# Shaping a minibinder for a STAS domain protein

The target is a STAS domain-containing protein from Alphaproteobacteria, and this sequence may be just one domain of it: MAFSGPATIPHVADAWTRLSAAIAGGGDLIVDVSEISGADLSFVQLLESARASCARQGGTVRLAQPAEGALRDVLERGGFLDGADAERLQFWTHAGVAQ

The binder is a 94-residue helical miniprotein that starts as: SKERVRNLIEEAEKLAERVKEFKEEAKKEGTEEAKYKAEVAIMLLSELLELIKERVERDLKAAEGEPGEEREELRELYEEAIRIVEEAIKLLKS

Here is the predicted structure of the unmutated complex.
């Protein structure tokens, strides 16, 4: 599934409705964030919550591409990529996947 | 470091201000759609603020191993950050 435009607090309810429906359908989910024009910490938490929900149902959620641009900036400024466990770092940046 | 905690607090304050505006718009419009949007935004921001608080509290405990005056500056910053986050959470739930 793909997100475009602002990925910020005014839009998180619509995003969560879409994610929740996809997670309820079961299986693996690939999220494409390459077309978003902005991001904030609420969107970071939204995807973290989706990852946790999907894992509880035995599925996975992955990014189609590593976090870039505004989303990457938010992650770095907040320290989400420093001291993160390997699974979180792999989720956001695909670290350890380049092989 | 102190700069990353400051960055988190600045972003959290911006988000809380926007959520407050969103709550007011939902009350003004009164539709179930607007209420749902406000509820989801409040829930996600509350979870984010609690995560930030956990991060700051963990960093505060780690900072207690630092040399005296640096430790005191970090303690003051982190204790203020926790107070701001707790106030924001309380306001979001009121």
């Amino acid at each position: 599934m793909a997100f475009s435009g602002p990925a910020t607090i005014p839009h998180v309810a619509d995003a969560w409705t879409r994610l929740s429906a996809a997670i309820a359908g079961g299986g693996d989910l690939i999220v494409d964030v390459s077309e978003i024009s902005g991001a904030d910490l609420s969107f970071v938490q939204l995807l973290e919550s989706a990852r946790a929900s999907c894992a509880r149902q035995g599925g996975t959620v992955r990014l189609a591409q590593p976090a870039e641009g505004a989303l990457r900036d938010v992650l770095e400024r907040g320290g989400f990529l420093d001291g993160a466990d390997a699974e979180r770092l792999q989720f956001w940046t695909h670290a350890g996947v380049a092989q | 470091s102190k700069e990353r905690v400051r960055n988190l607090i600045e972003e959290a304050e911006k988000l809380a201000e926007r959520v407050k505006e969103f709550k007011e718009e939902a009350k003004k419009e009164g539709t179930e759609e607007a209420k749902y949007k406000a509820e989801v935004a409040i829930m996600l921001l509350s979870e984010l603020l609690e995560l930030i608080k956990e991060r700051v509290e963990r960093d505060l405990k780690a900072a207690e191993g630092e040399p005296g005056e640096e430790r005191e500056e970090l303690r003051e910053l982190y204790e203020e950050a926790i107070r701001i986050v707790e106030e924001a959470i309380k306001l979001l739930k009121s």

The site spans three stretches of the target: roughly T8 to T17, D40 to S49, and V74 to R88. Binder helices 1 and 2 lie against it. All structures and changes in binding described here come from computation, not measurement. Each candidate carries edits to the binder and is compared with the current lead, initially the starting design.

## Helix 1 and the start of helix 2

Binder Y36, in helix 2, hydrogen-bonds to target T17. What does Y36F do?

Result: Predicted binding is weaker. F36 only grazes target A13 and T17, and binder L15 and L48 lose packing on target L41 and Q45, respectively. In this pose, the hydroxyl probably helps seat the helix.

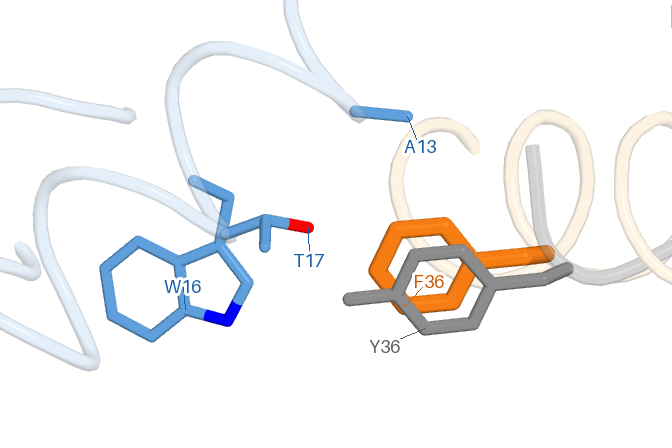
Y36F beside target A13, W16 and T17, with the old side chain gray, the new one orange and target residues blue. Throughout, dashed lines are the polar contacts of just the one model drawn; a bond that most other predictions lack is treated as absent in the text.

In helix 1, binder L8 packs on target G78 and F80, and binder R18 on target I9. How does L8S/R18M fare?

Result: The calculation disfavors it. M18 still meets target I9, but S8 scarcely reaches G78, and binder R55 loses its hydrogen bond to the target G79 backbone. Lost hydrophobic bulk at position 8 is a plausible cause, though either edit could contribute.

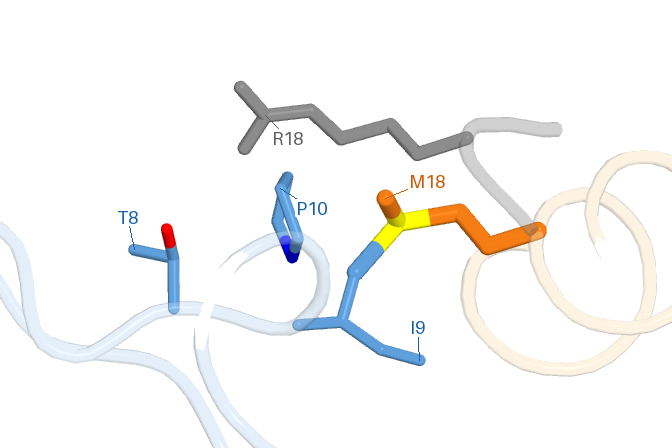
R18M with target T8, I9 and P10.

Binder N7 rests on target R77, while E21, also in helix 1, has no regular partner. What comes of N7G/E21K?

Result: The pair is predicted to be harmless, leaving the lead unchanged. G7 hardly touches target R77, K21 finds no partner, and binder F22 gains packing on target P10. Small losses and gains may cancel.

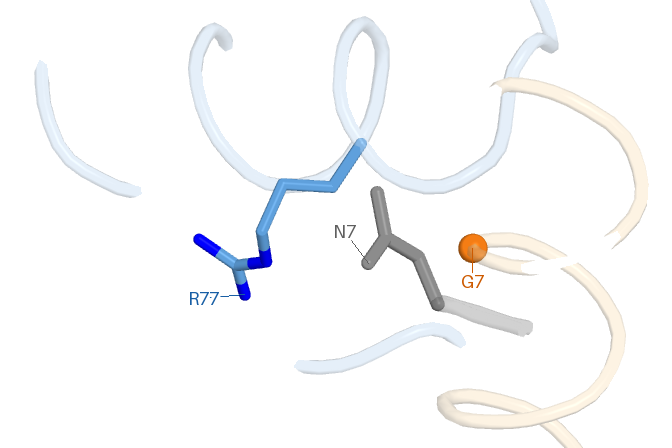
N7G with target R77.

## The face of helix 2

Binder L44 packs against target V12 and L46. What happens with L44V?

Result: This is a better predicted binder and becomes the current lead. V44 packs on target S42 and Q45 instead, and binder R4 gains a hydrogen bond to the target E76 backbone. The shorter side chain may let the helices settle more comfortably.

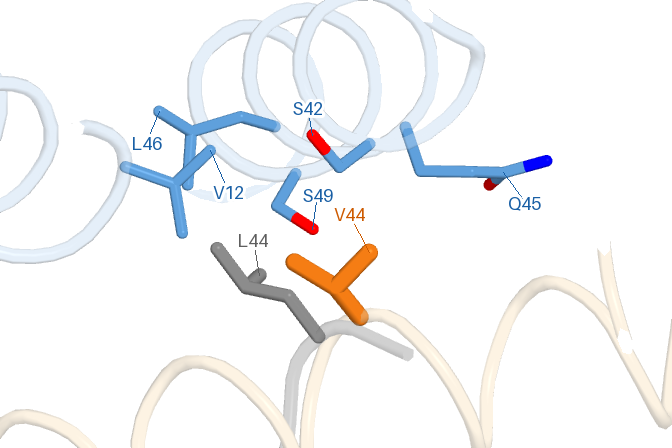
L44V among target V12, S42, Q45, L46 and S49.

Farther along, binder D59 makes no lasting contact with the target. How does D59R affect binding?

Result: Predicted affinity increases, and the edit joins L44V in the lead. R59 forms a salt bridge with target D82. A long, positive side chain likely suits this acidic neighbor better than another negative charge.

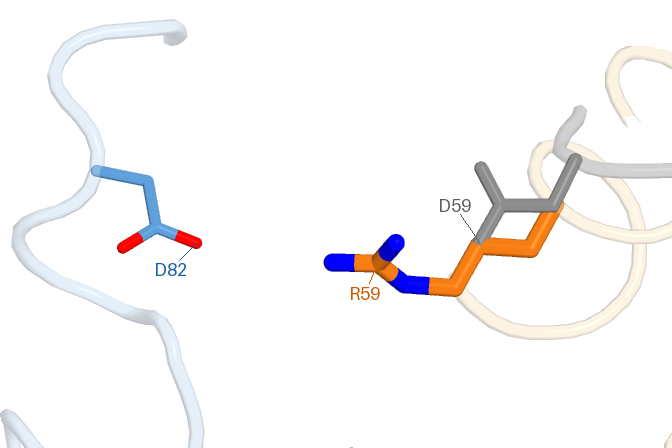
D59R with target D82.

## Around the target's F80 and A13

Binder L8 now packs on target L41, G78 and F80. What is the effect of L8Q?

Result: Predicted binding is much weaker. Q8 touches target G78 and hydrogen-bonds to its backbone, but leaves L41 and F80. Binder N7 also loses a hydrogen bond to the target R77 backbone. A polar amide seems a poor replacement for leucine against this hydrophobic patch.

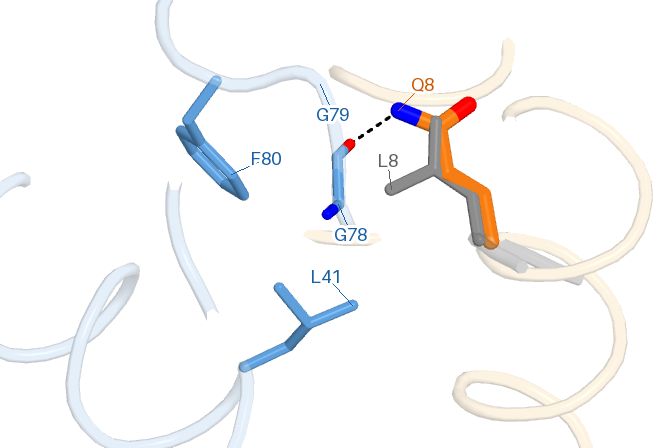
L8Q with target L41, G78, G79 and F80.

In helix 2, binder K37 lies against target A13 and binder L51 against target F80. What does K37Q/L51T bring?

Result: It is a poorer predicted binder. Q37 keeps the A13 contact, while T51 trades F80 for a hydrogen bond to target Q45. That trade or the lost lysine charge could be responsible.

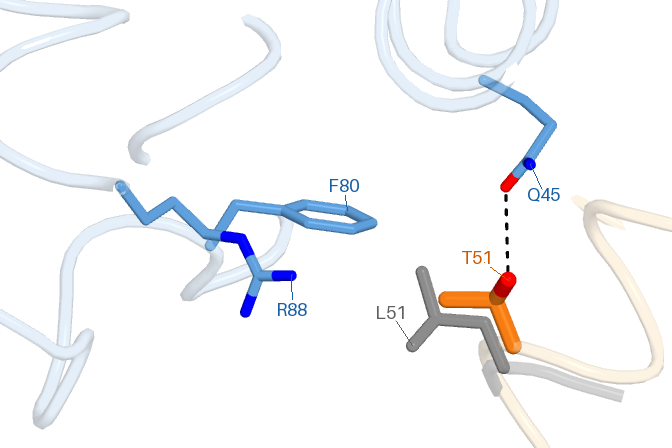
L51T with target Q45, F80 and R88.

Binder R4, in helix 1, salt-bridges to target D82, packs on G79 and hydrogen-bonds to the E76 backbone. Binder L48, in helix 2, packs on target L41 and Q45. How does R4Q/L48F compare?

Result: The calculation strongly disfavors it. Q4 keeps target G79 but makes only a hydrogen bond to D82, and binder R59 loses its salt bridge too. F48 retains only target L41. Lost charge pairing and an ill-fitting ring may both matter.

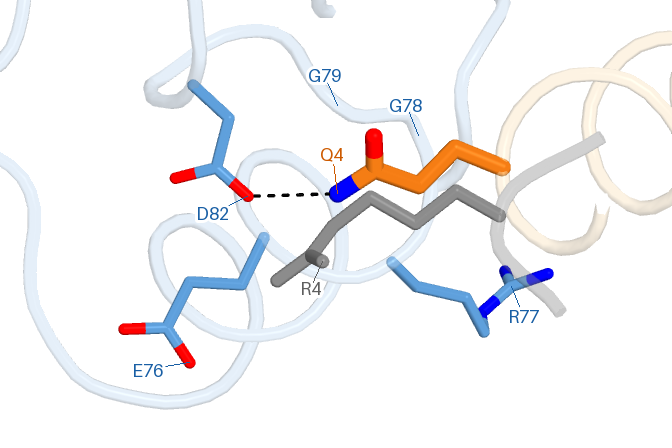
R4Q with target E76, R77, G78, G79 and D82.

Binder Y36 packs on target A13 and hydrogen-bonds to T17. What follows from Y36H?

Result: Predicted affinity decreases. H36 merely brushes both residues, and the salt bridge from binder R59 to target D82 disappears. Histidine is probably too short to stand in for tyrosine.

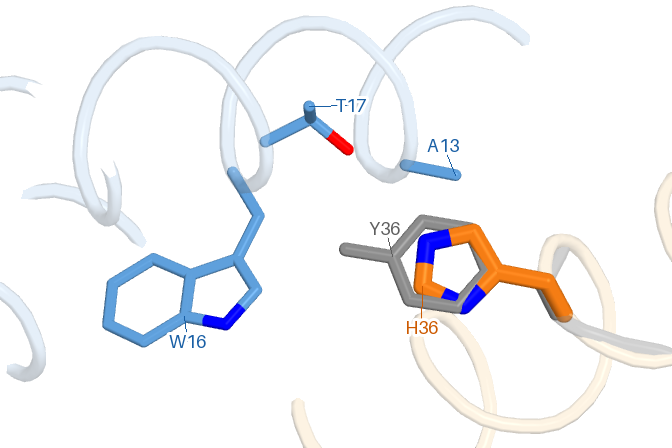
Y36H with target A13, W16 and T17.

In helix 2, binder E47 packs on target Q45 and hydrogen-bonds to S49, while binder L51 packs on target F80. What does E47N/L51P do?

Result: The calculation favors the pair, and both edits enter the lead. N47 keeps only the Q45 packing, and P51 has no consistent contact, so the contacts do not explain the gain. Proline may bend the helix, or removing a charge near target E48 may help, but neither edit is tested alone.

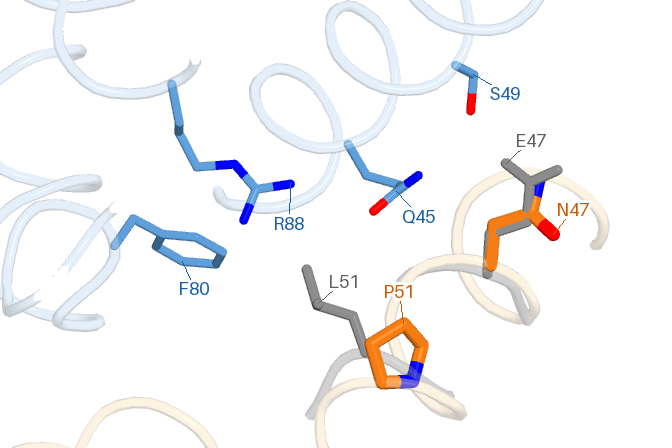
E47N and L51P with target Q45, S49, F80 and R88.

## Helix 1 along the target's loops

Binder R4 still engages target E76, G79 and D82, and binder L8 covers target L41, G78 and F80. What about R4N/L8I?

Result: The pair is predicted to be very harmful. N4 barely reaches the target, and I8 packs only on G78. Asparagine lacks arginine's length and charge, and isoleucine's different branching may fit the patch badly.

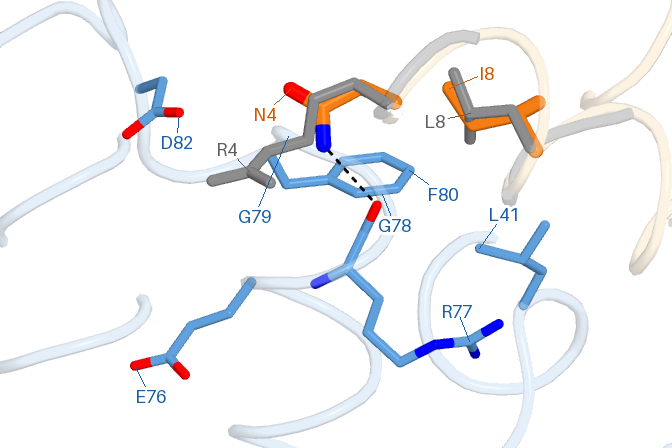
R4N and L8I with target L41, E76, R77, G78, G79, F80 and D82.

With binder R4 paired to target D82 and binder L48 packed on target L41 and Q45, how does R4Q/L48H fare?

Result: This is a far poorer predicted binder. The calculation cannot place it reliably, so no new contacts can be read. Losing a salt bridge while putting a polar ring at a hydrophobic contact could be the reason.

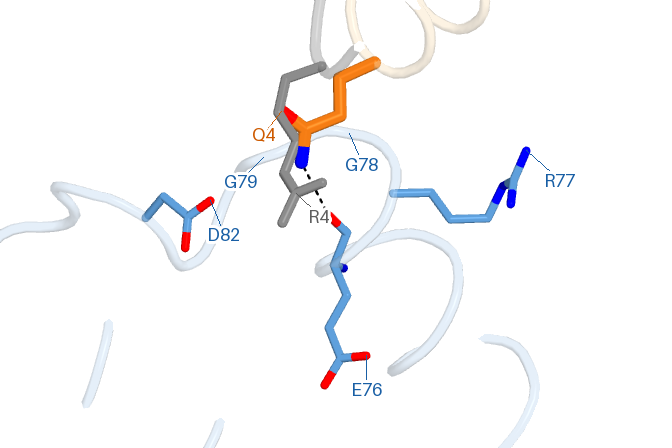
R4Q with target E76, R77, G78, G79 and D82.

Binder L15 packs on target I9 and L41, and binder R4 keeps its hold around target D82. What happens with R4K/L15K?

Result: Predicted affinity decreases sharply, and the binding geometry is too uncertain to interpret. K4 preserves the positive charge, so suspicion falls on placing K15 against hydrophobic residues, although the edits are not separated.

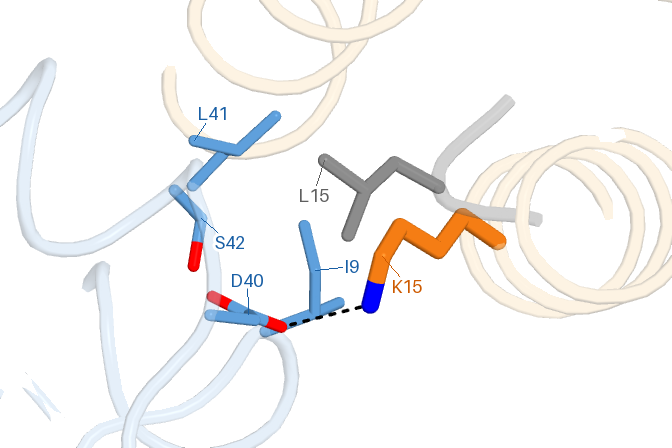
L15K with target I9, D40, L41 and S42.

Binder R18 packs on target I9. What does R18D change?

Result: Predicted binding is far weaker. D18 still packs on I9, so the contacts offer no explanation. The reversed charge may be unwelcome at a site that includes target D14 and D40.

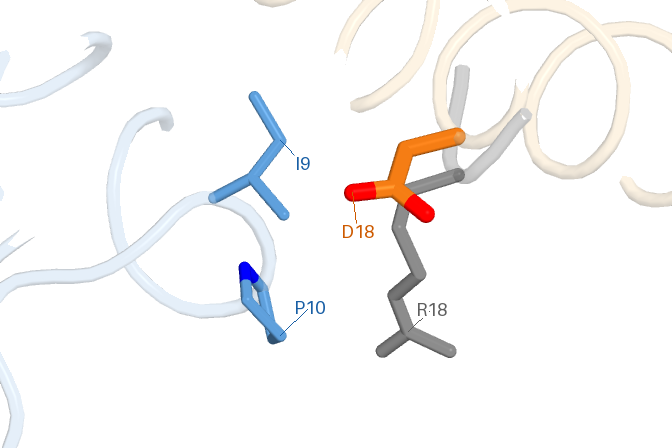
R18D with target I9 and P10.

## The target's I9, W16 and R77 regions

Binder Y36 still meets target A13 and T17. How does Y36H behave now that the lead carries E47N/L51P?

Result: This time it is predicted to be very harmful. H36 again only skims both residues. Binder V40 loses target W16, although binder L15 gains target D40. The shorter ring may loosen this end of helix 2.

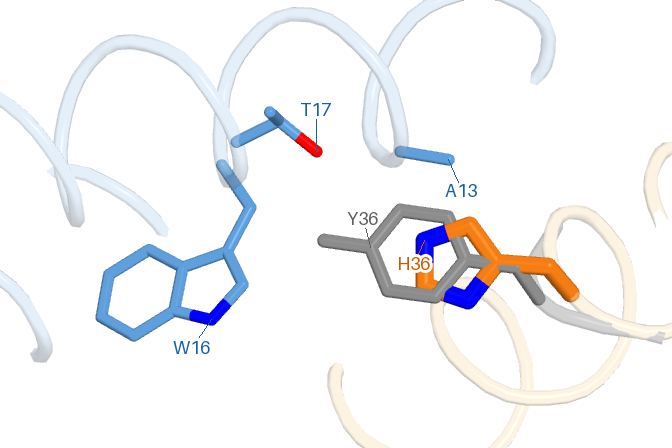
Y36H with target A13, W16 and T17.

In helix 1, binder N7 now packs on target R77 and hydrogen-bonds to it, backbone included, while binder V19 just brushes target I9. What is the effect of N7Y/V19Y?

Result: The calculation disfavors it. Y7 packs on target R77 and G78 without those hydrogen bonds, Y19 finds no steady partner, and binder L15 loses target L41. The added bulk apparently fails to repay these losses.

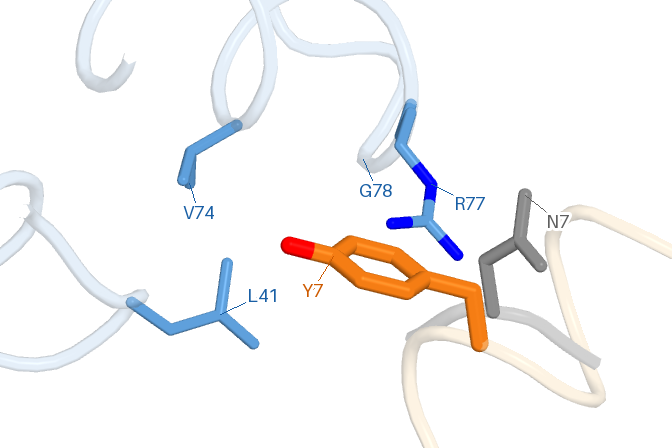
N7Y with target L41, V74, R77 and G78.

Binder Y36 retains its contacts with target A13 and T17, and binder L91, in helix 3, has none. What comes of Y36K/L91V?

Result: Predicted binding is stronger, and this becomes the current lead. Neither new residue holds a target contact, but the binder shifts. Its L15 gains target D40 and S42, its V44 gains A13, and its V40 leaves V12, A13 and W16. The gain probably comes from this new seating, which does without the tyrosine, though neither edit can be credited alone.

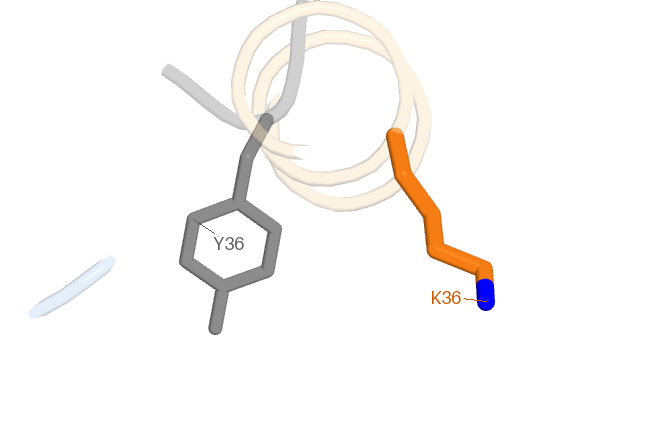
Y36K, with the old binder laid onto the new pose and no target residue near enough to draw.

Neither binder K20, in helix 1, nor binder N47 has a steady target contact in this pose. What does K20R/N47I do?

Result: It is a much poorer predicted binder. R20 remains unpartnered and I47 packs on target W16, but binder L45 loses target A13 and binder L48 loses target V12. The new contact may pull helix 2 away from more useful ones.

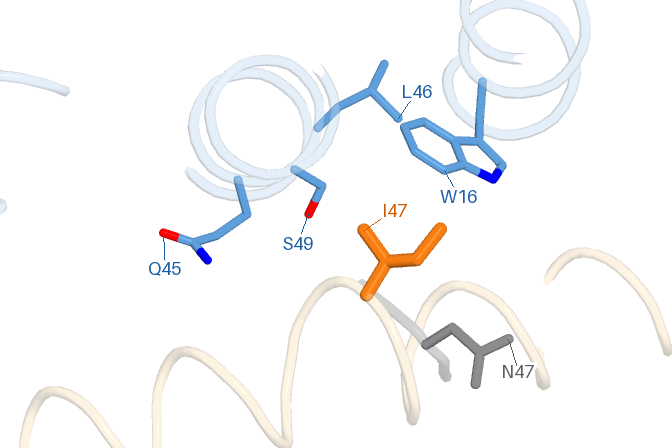
N47I with target W16, Q45, L46 and S49.

Binder L45, in helix 2, packs on target I9 and A13. How does L45I compare?

Result: Predicted affinity decreases greatly. I45 keeps only I9, the pose shifts, and binder N7, L8 and E10 lose their polar links to target R77. Branching close to the backbone may disturb the seating of both helices.

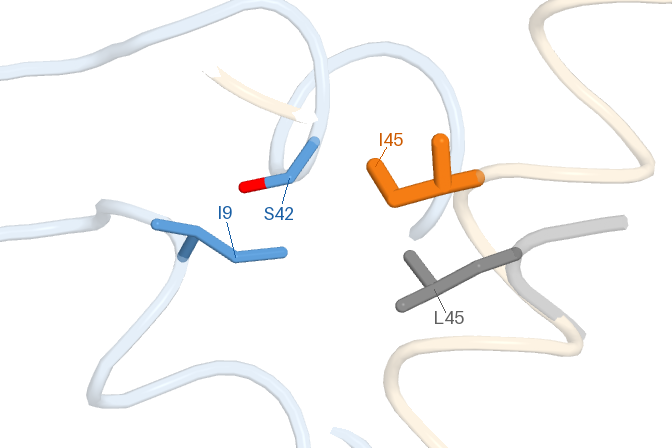
L45I with target I9 and S42, the old binder laid onto the new pose.

## The whole interface

The best design carries Y36K/L44V/E47N/L51P/D59R/L91V. It is a far better predicted binder than the start, with a confidently modelled interface: SKERVRNLIEEAEKLAERVKEFKEEAKKEGTEEAKKKAEVAIMVLSNLLEPIKERVERRLKAAEGEPGEEREELRELYEEAIRIVEEAIKVLKS

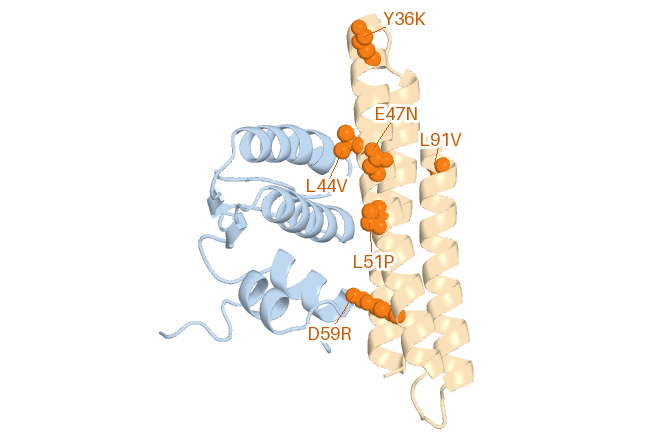
The final complex, with the target pale blue, the binder pale orange and side chains that differ from the start as orange spheres.

The predictions favor a closely fitted hydrophobic center. Binder L15 covers target I9 and L41, L45 meets target I9 and A13, and L48 meets target V12, Q45 and L46. Binder L8 sits against target G78, and the compact V44 against target A13 and W16. Shape matters as well as hydrophobicity, since even isoleucine is disfavored at position 45.

Around that center, the predictions favor complementary polar groups. Binder R4 pairs with target D82 and R18 with target D40, while R59 ends up hydrogen-bonding to the backbone of target G78 and G79. Binder N7, E10 and E11 hold target R77.

The calculation argues against polar residues at binder position 8 and a negative charge at 18. Replacements at 4, 15 and 48 also look risky, though they appear only in paired edits. At position 36, phenylalanine and histidine are disfavored, while lysine is favored together with L91V in a shifted pose. Throughout, the predictions favor a well-seated pair of helices over a new contact that costs existing ones.